The surface that this nanobody covered on its target, a Faecalibacterium sequence annotated as alanine racemase and possibly a single domain of it, was largely hydrophobic. It comprised an exposed strand near the N-terminus, one face of a helix, and a patch of aromatic residues beside them. The nanobody approached it mainly with its CDR2 and CDR3 loops. Every structure and every binding outcome described here was computed, and none was measured.

Target sequence: MGSVLQVIGIMPLKKNVPHPRTADWKLKTCPECGRECWYQTNNAKLVLRVNPDMKFVCSECALKAGRN

Starting nanobody: DVQLVESGGGLVQPGGSLRLSCAASGRTSSTILTGWFRQAPGKEREFVVAIFWNGITLDAVSLEGRFTISRDNAKNTVYLQINSLRPEDTAVYYCASARFIFLFGLRDPDGFSYWGQGTLVTVSS

Structure prediction before any mutation:
């Protein structure tokens, strides 16, 4: 079975959300495409405790992953 | 692919209680977060409560703790206990689960990939 837990966290693109909503947002780049994204550190900490292997990508790259 | 089937809706009196069930089948290991939304007539779908597979819960700020989520891992079933029911709780209740986690907002319905058909809860005397 090749379908292991591939749980993806979606980061909003900076071009779609120009300003952080709270102080815990940090600027990061999408590892798949290099675009600038916001990383919500409090939400990310919680979900990484649930799944430490989670990958974070932008919304556009997540759509590509969800198609297959 | 995950299928979600809700049950337990119905007509209840104000102040009553109701337990909804959400049975999951299929590739349930592909989801990390399962929870409940509701949609009253003419309103947008509203987050109620959700639970991660490890038991951590996310509650709606506005619901005053009247909604409690639990999970039975052996049955792949998530439950919603609704207490002190009010007429404004009348809505179709949807079970939903997430393949992707939407870091912008963990409670945002756009982050949930799989949805049940909904079960109607009507609160009236």

Residues are numbered sequentially along each chain, without an antibody numbering scheme. Each step applied swaps to the template, the best design up to that point. Swaps came in pairs, so an outcome belonged to both together.

The first step, Arg27Val/Ser29Gly, changed CDR1 residues that had no steady contact with the target. Predicted affinity turned out about the same, and the template was retained. Val27 remained uninvolved and Gly29 only grazed target Leu5, suggesting that these positions lay too far out to matter much.

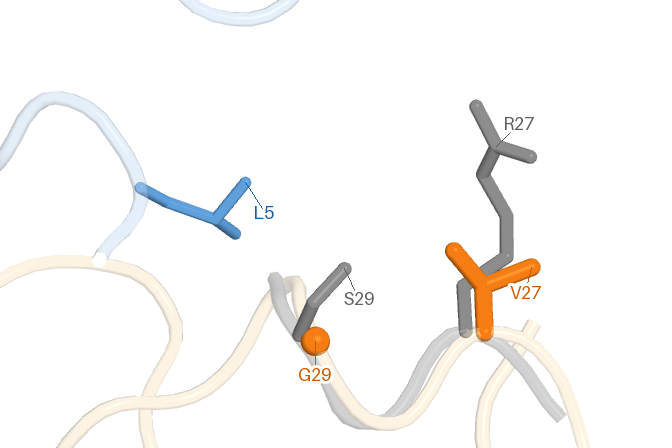
Arg27Val/Ser29Gly near target Leu5, with the old binder laid onto the new pose, old side chains in gray, new ones in orange and target residues in blue. Here and below, any dashes link polar atoms that lie close in one sampled model; the discussion ignores those that don't recur across predictions.

Phe104Trp/Leu106Tyr enlarged two CDR3 residues. Phe104 had lain against target Pro12, Val17, Arg21 and Trp25, with a backbone hydrogen bond to Gln40, while Leu106 had touched Asn43 and Val47. The pair pushed predicted binding sharply downward and was discarded. No reliable pose emerged, so crowding by the larger rings was only a possible explanation.

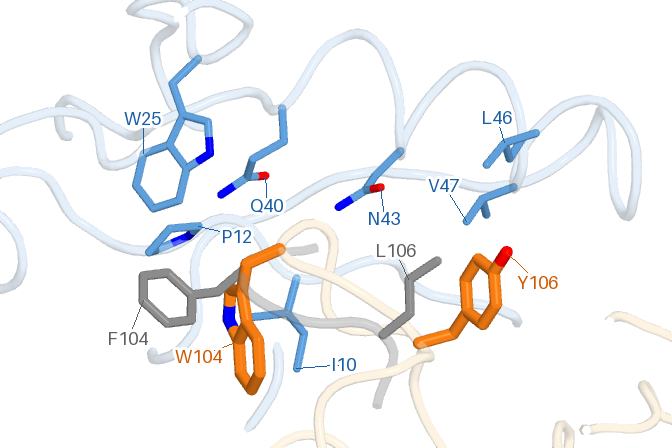
Phe104Trp/Leu106Tyr with target Pro12, Trp25, Gln40, Asn43 and Val47.

Phe52Trp/Leu58Ala altered CDR2, where Phe52 had rested on Leu46, Val47 and Val50 of the target helix and Leu58 had brushed Leu46. For this variant, modelled affinity declined steeply, and the template stood. The binder could not be placed with confidence. An indole may have fitted the helix poorly, although trimming residue 58 could also have contributed.

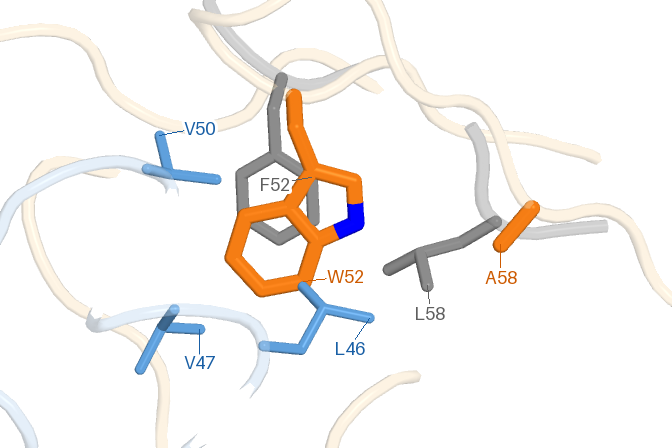
Phe52Trp/Leu58Ala laid onto the template's pose, beside target Leu46, Val47 and Val50.

Leu58Asn/Phe100Arg replaced the leucine at the edge of target Leu46 and a CDR3 ring that had touched target Ile8, Ile10 and Gly66. The variant was expected to bind more tightly, and it became the template. Asn58 made fuller contact with Leu46, and Arg100 lay along Leu5 and Ile10. Arginine's aliphatic stem can cover hydrophobic groups while its charged end stays in water, which may have suited this site.

Elsewhere, binder Ile32 reached target Gln6, Ile101 met Gly9, and Asn54 formed a hydrogen bond to the backbone of Val50. These gains came at the cost of Ile101's backbone bond with target Ile8 and Phe104's contact with Pro12.

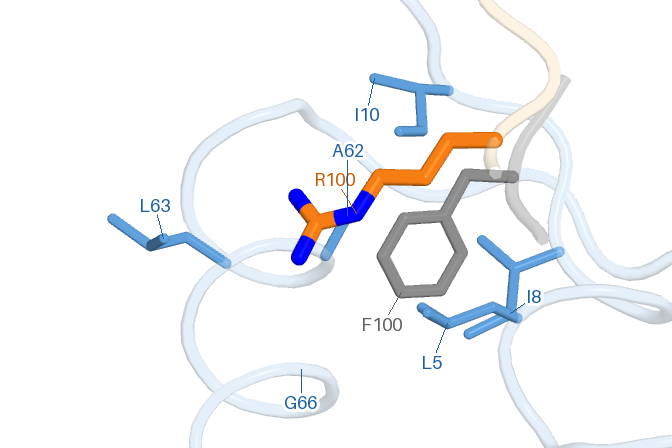
Phe100Arg with target Leu5, Ile8, Ile10 and Gly66.

Next came Phe104Thr/Asp108Thr. In the new template, Phe104 had touched target Trp25 and Gln40, keeping its backbone bond to the latter, while Asp108 had no steady partner. In a word, the prediction was better, and both swaps were carried forward. Thr104 sat against Pro12 and Trp25, and Thr108 remained off the target. The Gln40 bond disappeared, as did the contacts of binder Ile101 with Met54 and Leu103 with Gln40. A compact side chain may have fitted this corner more easily, but the contacts alone did not explain the gain.

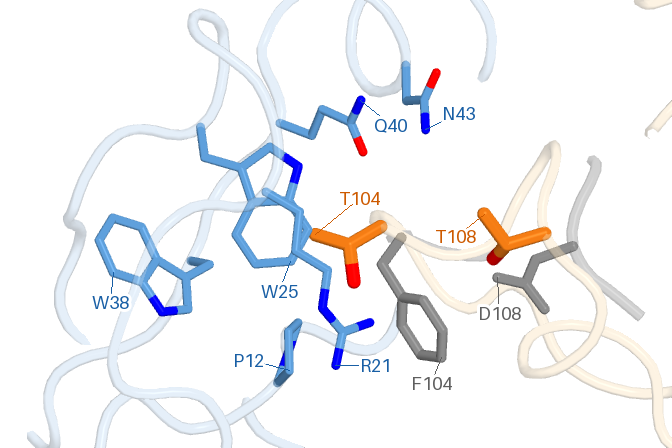
Phe104Thr/Asp108Thr with target Pro12, Arg21, Trp25 and Gln40.

Phe52Leu/Arg100Lys exchanged the ring on target Leu46 and Val50 and the arginine on target Ile10. With these swaps, the computed association deteriorated greatly, and the variant was dropped. It yielded no trustworthy pose. Since lysine preserved the positive charge, charge at position 100 was apparently not enough to sustain a design that had also lost Phe52.

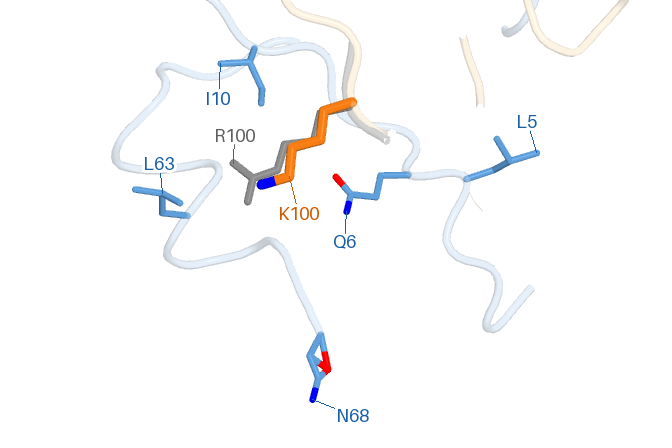
Arg100Lys with target Leu5, Gln6 and Ile10.

Phe52Arg/Asn58Val replaced the same ring together with the asparagine beside target Leu46. Predicted affinity turned out far lower, leaving the template in place. The position of the binder was again uncertain. A charged group on the helix's leucine and valines would be costly to strip of water, a plausible though untested cause.

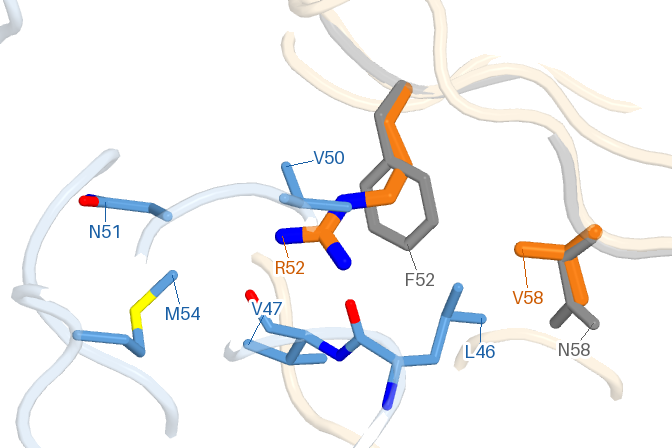
Phe52Arg/Asn58Val laid onto the template's pose, beside target Leu46, Val47 and Val50.

Ile32Val/Phe112Tyr shortened a CDR1 residue that had only skimmed target Leu5 and added a hydroxyl to a CDR3 ring with no steady target contact. The pair pushed predicted binding upward and was adopted. Val32 settled against Leu5, while Tyr112 stayed clear of the target. Binder Ile101 regained Met54 and gave up Gly9. Removing a methyl group may have let CDR1 sit more snugly, though an indirect effect of Tyr112 on its loop was also possible.

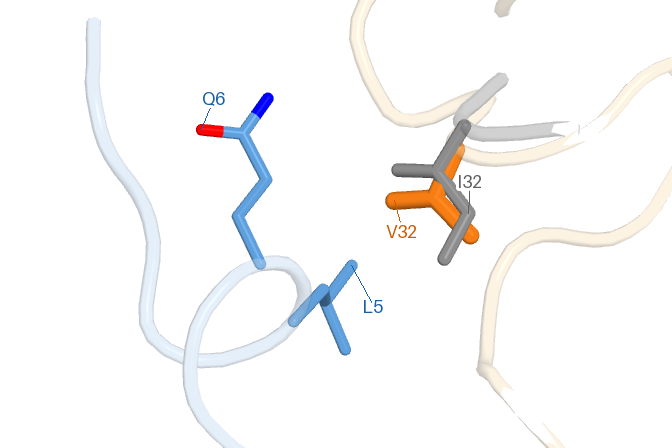
Ile32Val with target Leu5 and Gln6.

In Ser30Phe/Phe52Tyr, the old serine had lightly touched target Leu5, and the old ring had covered Leu46, Val47 and Val50. For this variant, modelled affinity declined greatly, and neither swap was kept. Phe30 found no steady partner, Tyr52 held Leu46 and Val50 but not Val47, and binder Ile101 lost Met54. Like the other replacements at position 52, tyrosine may have matched the nonpolar helix face less well than phenylalanine did.

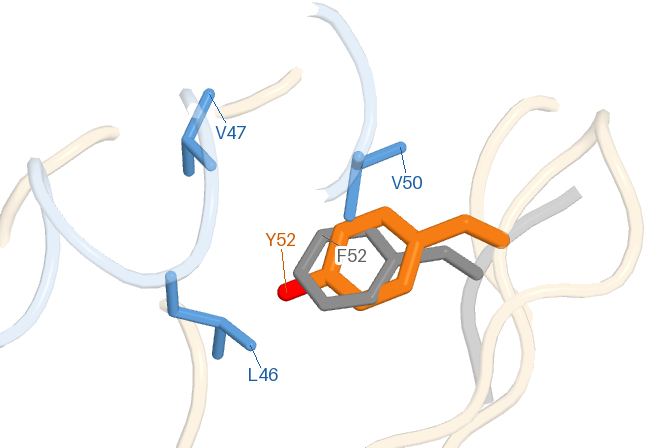
Phe52Tyr with target Leu46, Val47 and Val50.

Asn58Leu/Thr104Pro restored the original leucine in place of the asparagine on target Leu46, and replaced the threonine on Pro12 and Trp25. Weaker binding was expected of this variant, so the template was unchanged. Leu58 once more only grazed Leu46, whereas Pro104 kept threonine's partners and added Gln40. Binder Ile101 recovered its backbone bond with Ile8 but lost Met54, while Val32 reached Val7 and Phe102 reached Pro12. The added contacts did not explain the decline, which agreed with a preference for Asn58 but could also have reflected proline's backbone constraint.

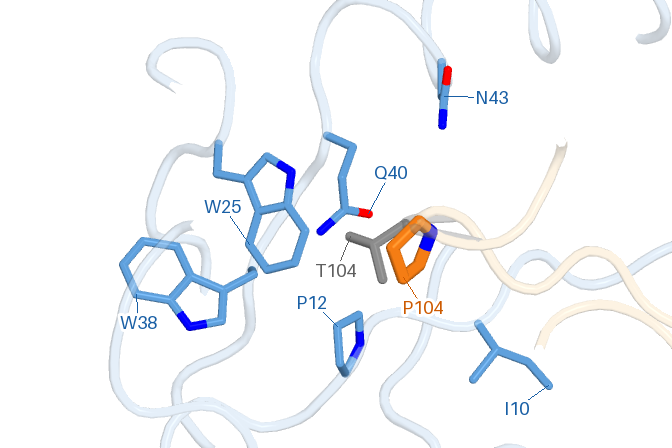
Thr104Pro with target Pro12, Trp25 and Gln40.

Phe52Leu/Arg100Ser removed the ring from target Leu46, Val47 and Val50 and the long side chain from Leu5 and Ile10. The predicted result was, in brief, much worse, and the pair was set aside. No dependable pose was found. Leu52 had now fared badly with both lysine and serine at position 100, which cast suspicion on it without clearing either partner.

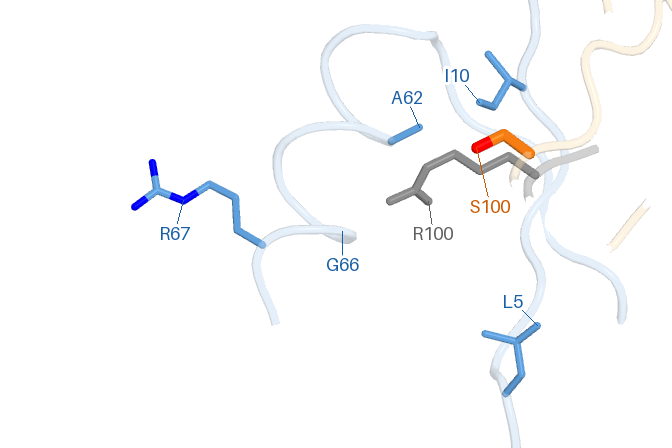
Arg100Ser with target Leu5 and Ile10.

Arg99Gly/Leu103Ile changed an arginine at the fringe of target Leu5 and a leucine seated among Tyr39, Asn43, Ala44 and Phe56, with backbone bonds to Ile10 and Asn43. The computed association deteriorated markedly, and the template was kept. Gly99 had no steady contact. Ile103 preserved the backbone bonds but left Tyr39, picking up Ile10, Met11 and Val47. Nearby, target Met54 passed from binder Ile101 to Trp53. Branching closer to the backbone may have spoiled the pocket fit, or glycine may have loosened the loop.

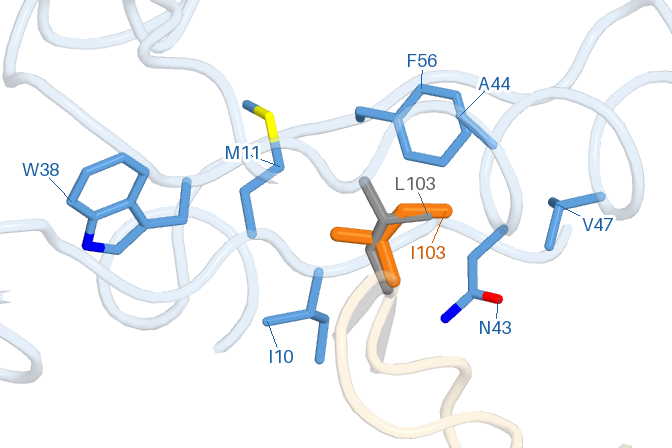
Leu103Ile with target Ile10, Met11, Asn43, Ala44, Val47 and Phe56.

Arg100His/Ile101Met followed. Arg100 had spanned target Leu5 and Ile10, while Ile101 had touched Val47 and Met54 and paired its backbone with Ile10. Predicted affinity turned out far lower, and the variant went no further. His100 retained only Ile10. Met101 kept the backbone pairing and Val47 but traded Met54 for Val7 and Gly9, and binder Leu106 lost Val47. The shorter histidine and more flexible methionine may each have covered the hydrophobic surface less well.

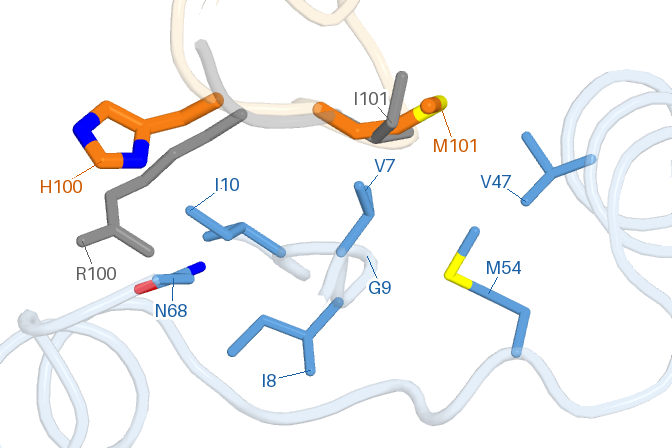
Arg100His/Ile101Met with target Val7, Gly9, Ile10, Val47 and Met54.

Leu106Glu/Asp110Lys replaced the leucine on target Asn43 and Val47 and an aspartate that had formed a salt bridge with target Arg21. The pair drove predicted binding far downward and was rejected. Without a credible pose, the cause could only be inferred: in the template's geometry, glutamate would bring charge against a valine, and lysine would face a like-charged arginine.

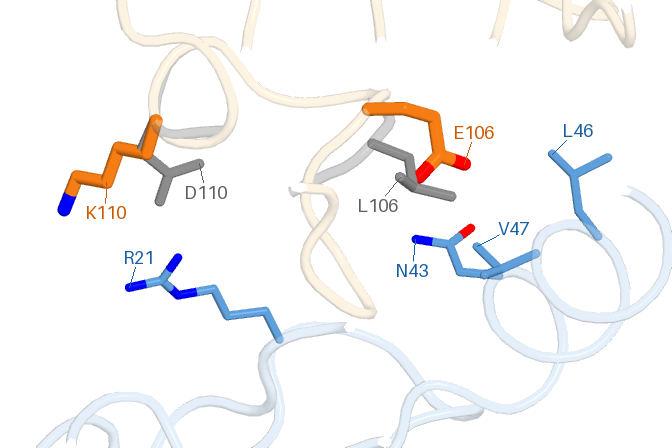
Leu106Glu/Asp110Lys laid onto the template's pose, with target Arg21, Asn43 and Val47.

Ile56Val/Phe102Tyr modified an isoleucine touching target Arg49 and Val50 and a ring lying on Ile10. For this variant, modelled affinity held roughly steady, and the template was not replaced. Val56 kept Val50 alone, and Tyr102 remained on Ile10. Both swaps preserved the main hydrophobic contact, which probably accounted for the tolerance.

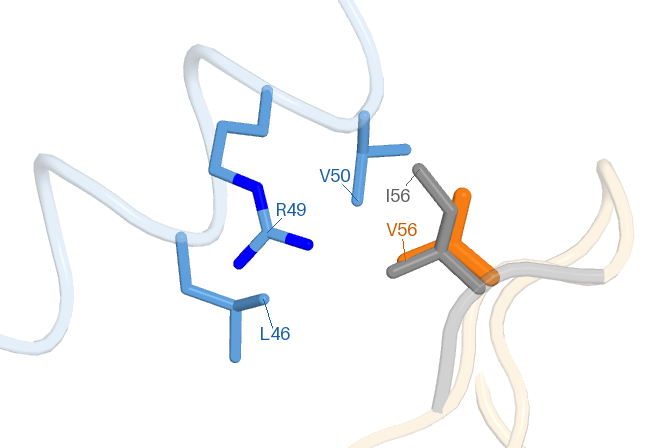
Ile56Val with target Leu46, Arg49 and Val50.

Asn54Leu/Phe102Trp changed the asparagine bonded to the backbone of target Val50 and enlarged the ring on Ile10. This variant was expected to bind more weakly and was not adopted. Leu54 touched Val50 without the hydrogen bond, while Trp102 spread over Ile10, Pro12 and Ser59. Binder Val32 gained Val7 and Trp53 gained Met54, but Ile101 lost Val47. The extra surface apparently failed to repay the lost bond or the shifted packing.

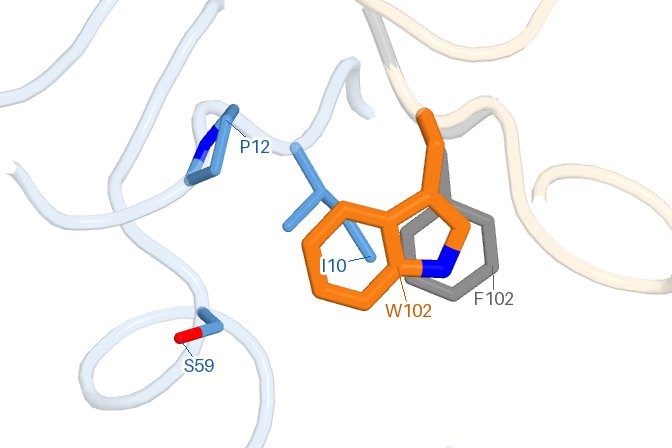
Phe102Trp with target Ile10, Pro12 and Ser59.

Trp53Phe/Leu103Asn altered the tryptophan on target Gln6, Val50 and Asn51 and the leucine among Tyr39, Asn43, Ala44 and Phe56. Summed up briefly, the prediction was far worse, and the template remained. Phe53 touched Met1 and Val50. Asn103 kept its backbone bonds and added a hydrogen bond to the backbone of Gln40, but lost packing with Asn43 and Ala44. Binder Thr104 also reached Trp38, Tyr39 and Gln40. As with isoleucine, the pocket may have missed leucine's shape, although the smaller ring at position 53 could have shared the blame.

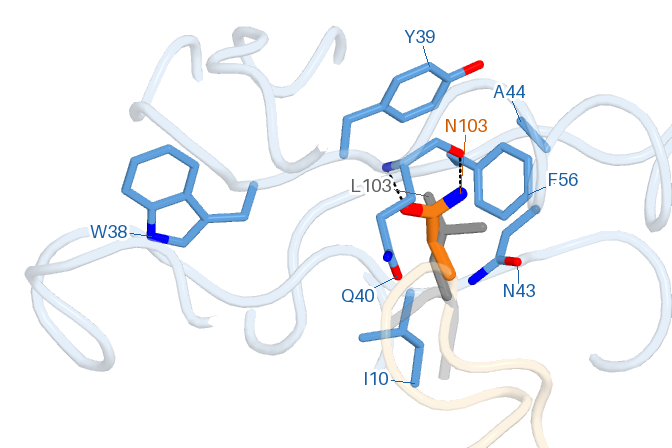
Leu103Asn with target Ile10, Tyr39, Gln40, Asn43, Ala44 and Phe56.

The best design overall was therefore Ile32Val/Leu58Asn/Phe100Arg/Phe104Thr/Asp108Thr/Phe112Tyr. It had a confidently modelled interface and was predicted to bind far better than the starting nanobody.

Final nanobody: DVQLVESGGGLVQPGGSLRLSCAASGRTSSTVLTGWFRQAPGKEREFVVAIFWNGITNDAVSLEGRFTISRDNAKNTVYLQINSLRPEDTAVYYCASARRIFLTGLRTPDGYSYWGQGTLVTVSS

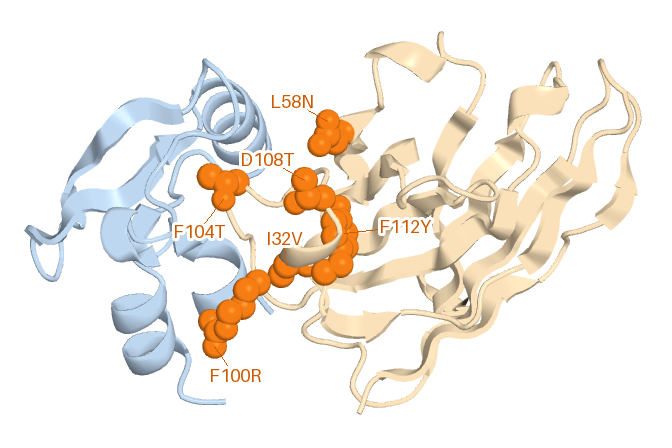
The whole final complex, with the target in pale blue, the binder in pale orange and side chains that differ from the start as orange spheres.

For this target, the predictions favored a CDR3 whose backbone paired with target Ile10 through Ile101 and Leu103, with leucine filling the pocket by Tyr39 and Phe56. On the target helix, they favored binder Phe52 and Leu106 as nonpolar cover, flanked by Trp53, with Asn54 bonding to the backbone of Val50 and Asn58 beside Leu46. Around this core, they favored a small Val32 and a long Arg100 at target Leu5, a compact Thr104 against Pro12 and Trp25, and an acidic Asp110 opposite Arg21.

Binder positions 27 and 29 appeared tolerant, as did 56 and 102 for conservative swaps. Within the limits of paired changes, the predictions argued against replacing Phe52 or Leu103, enlarging residues 104 and 106 together, placing charge on the hydrophobic helix face, or setting a positive residue opposite target Arg21.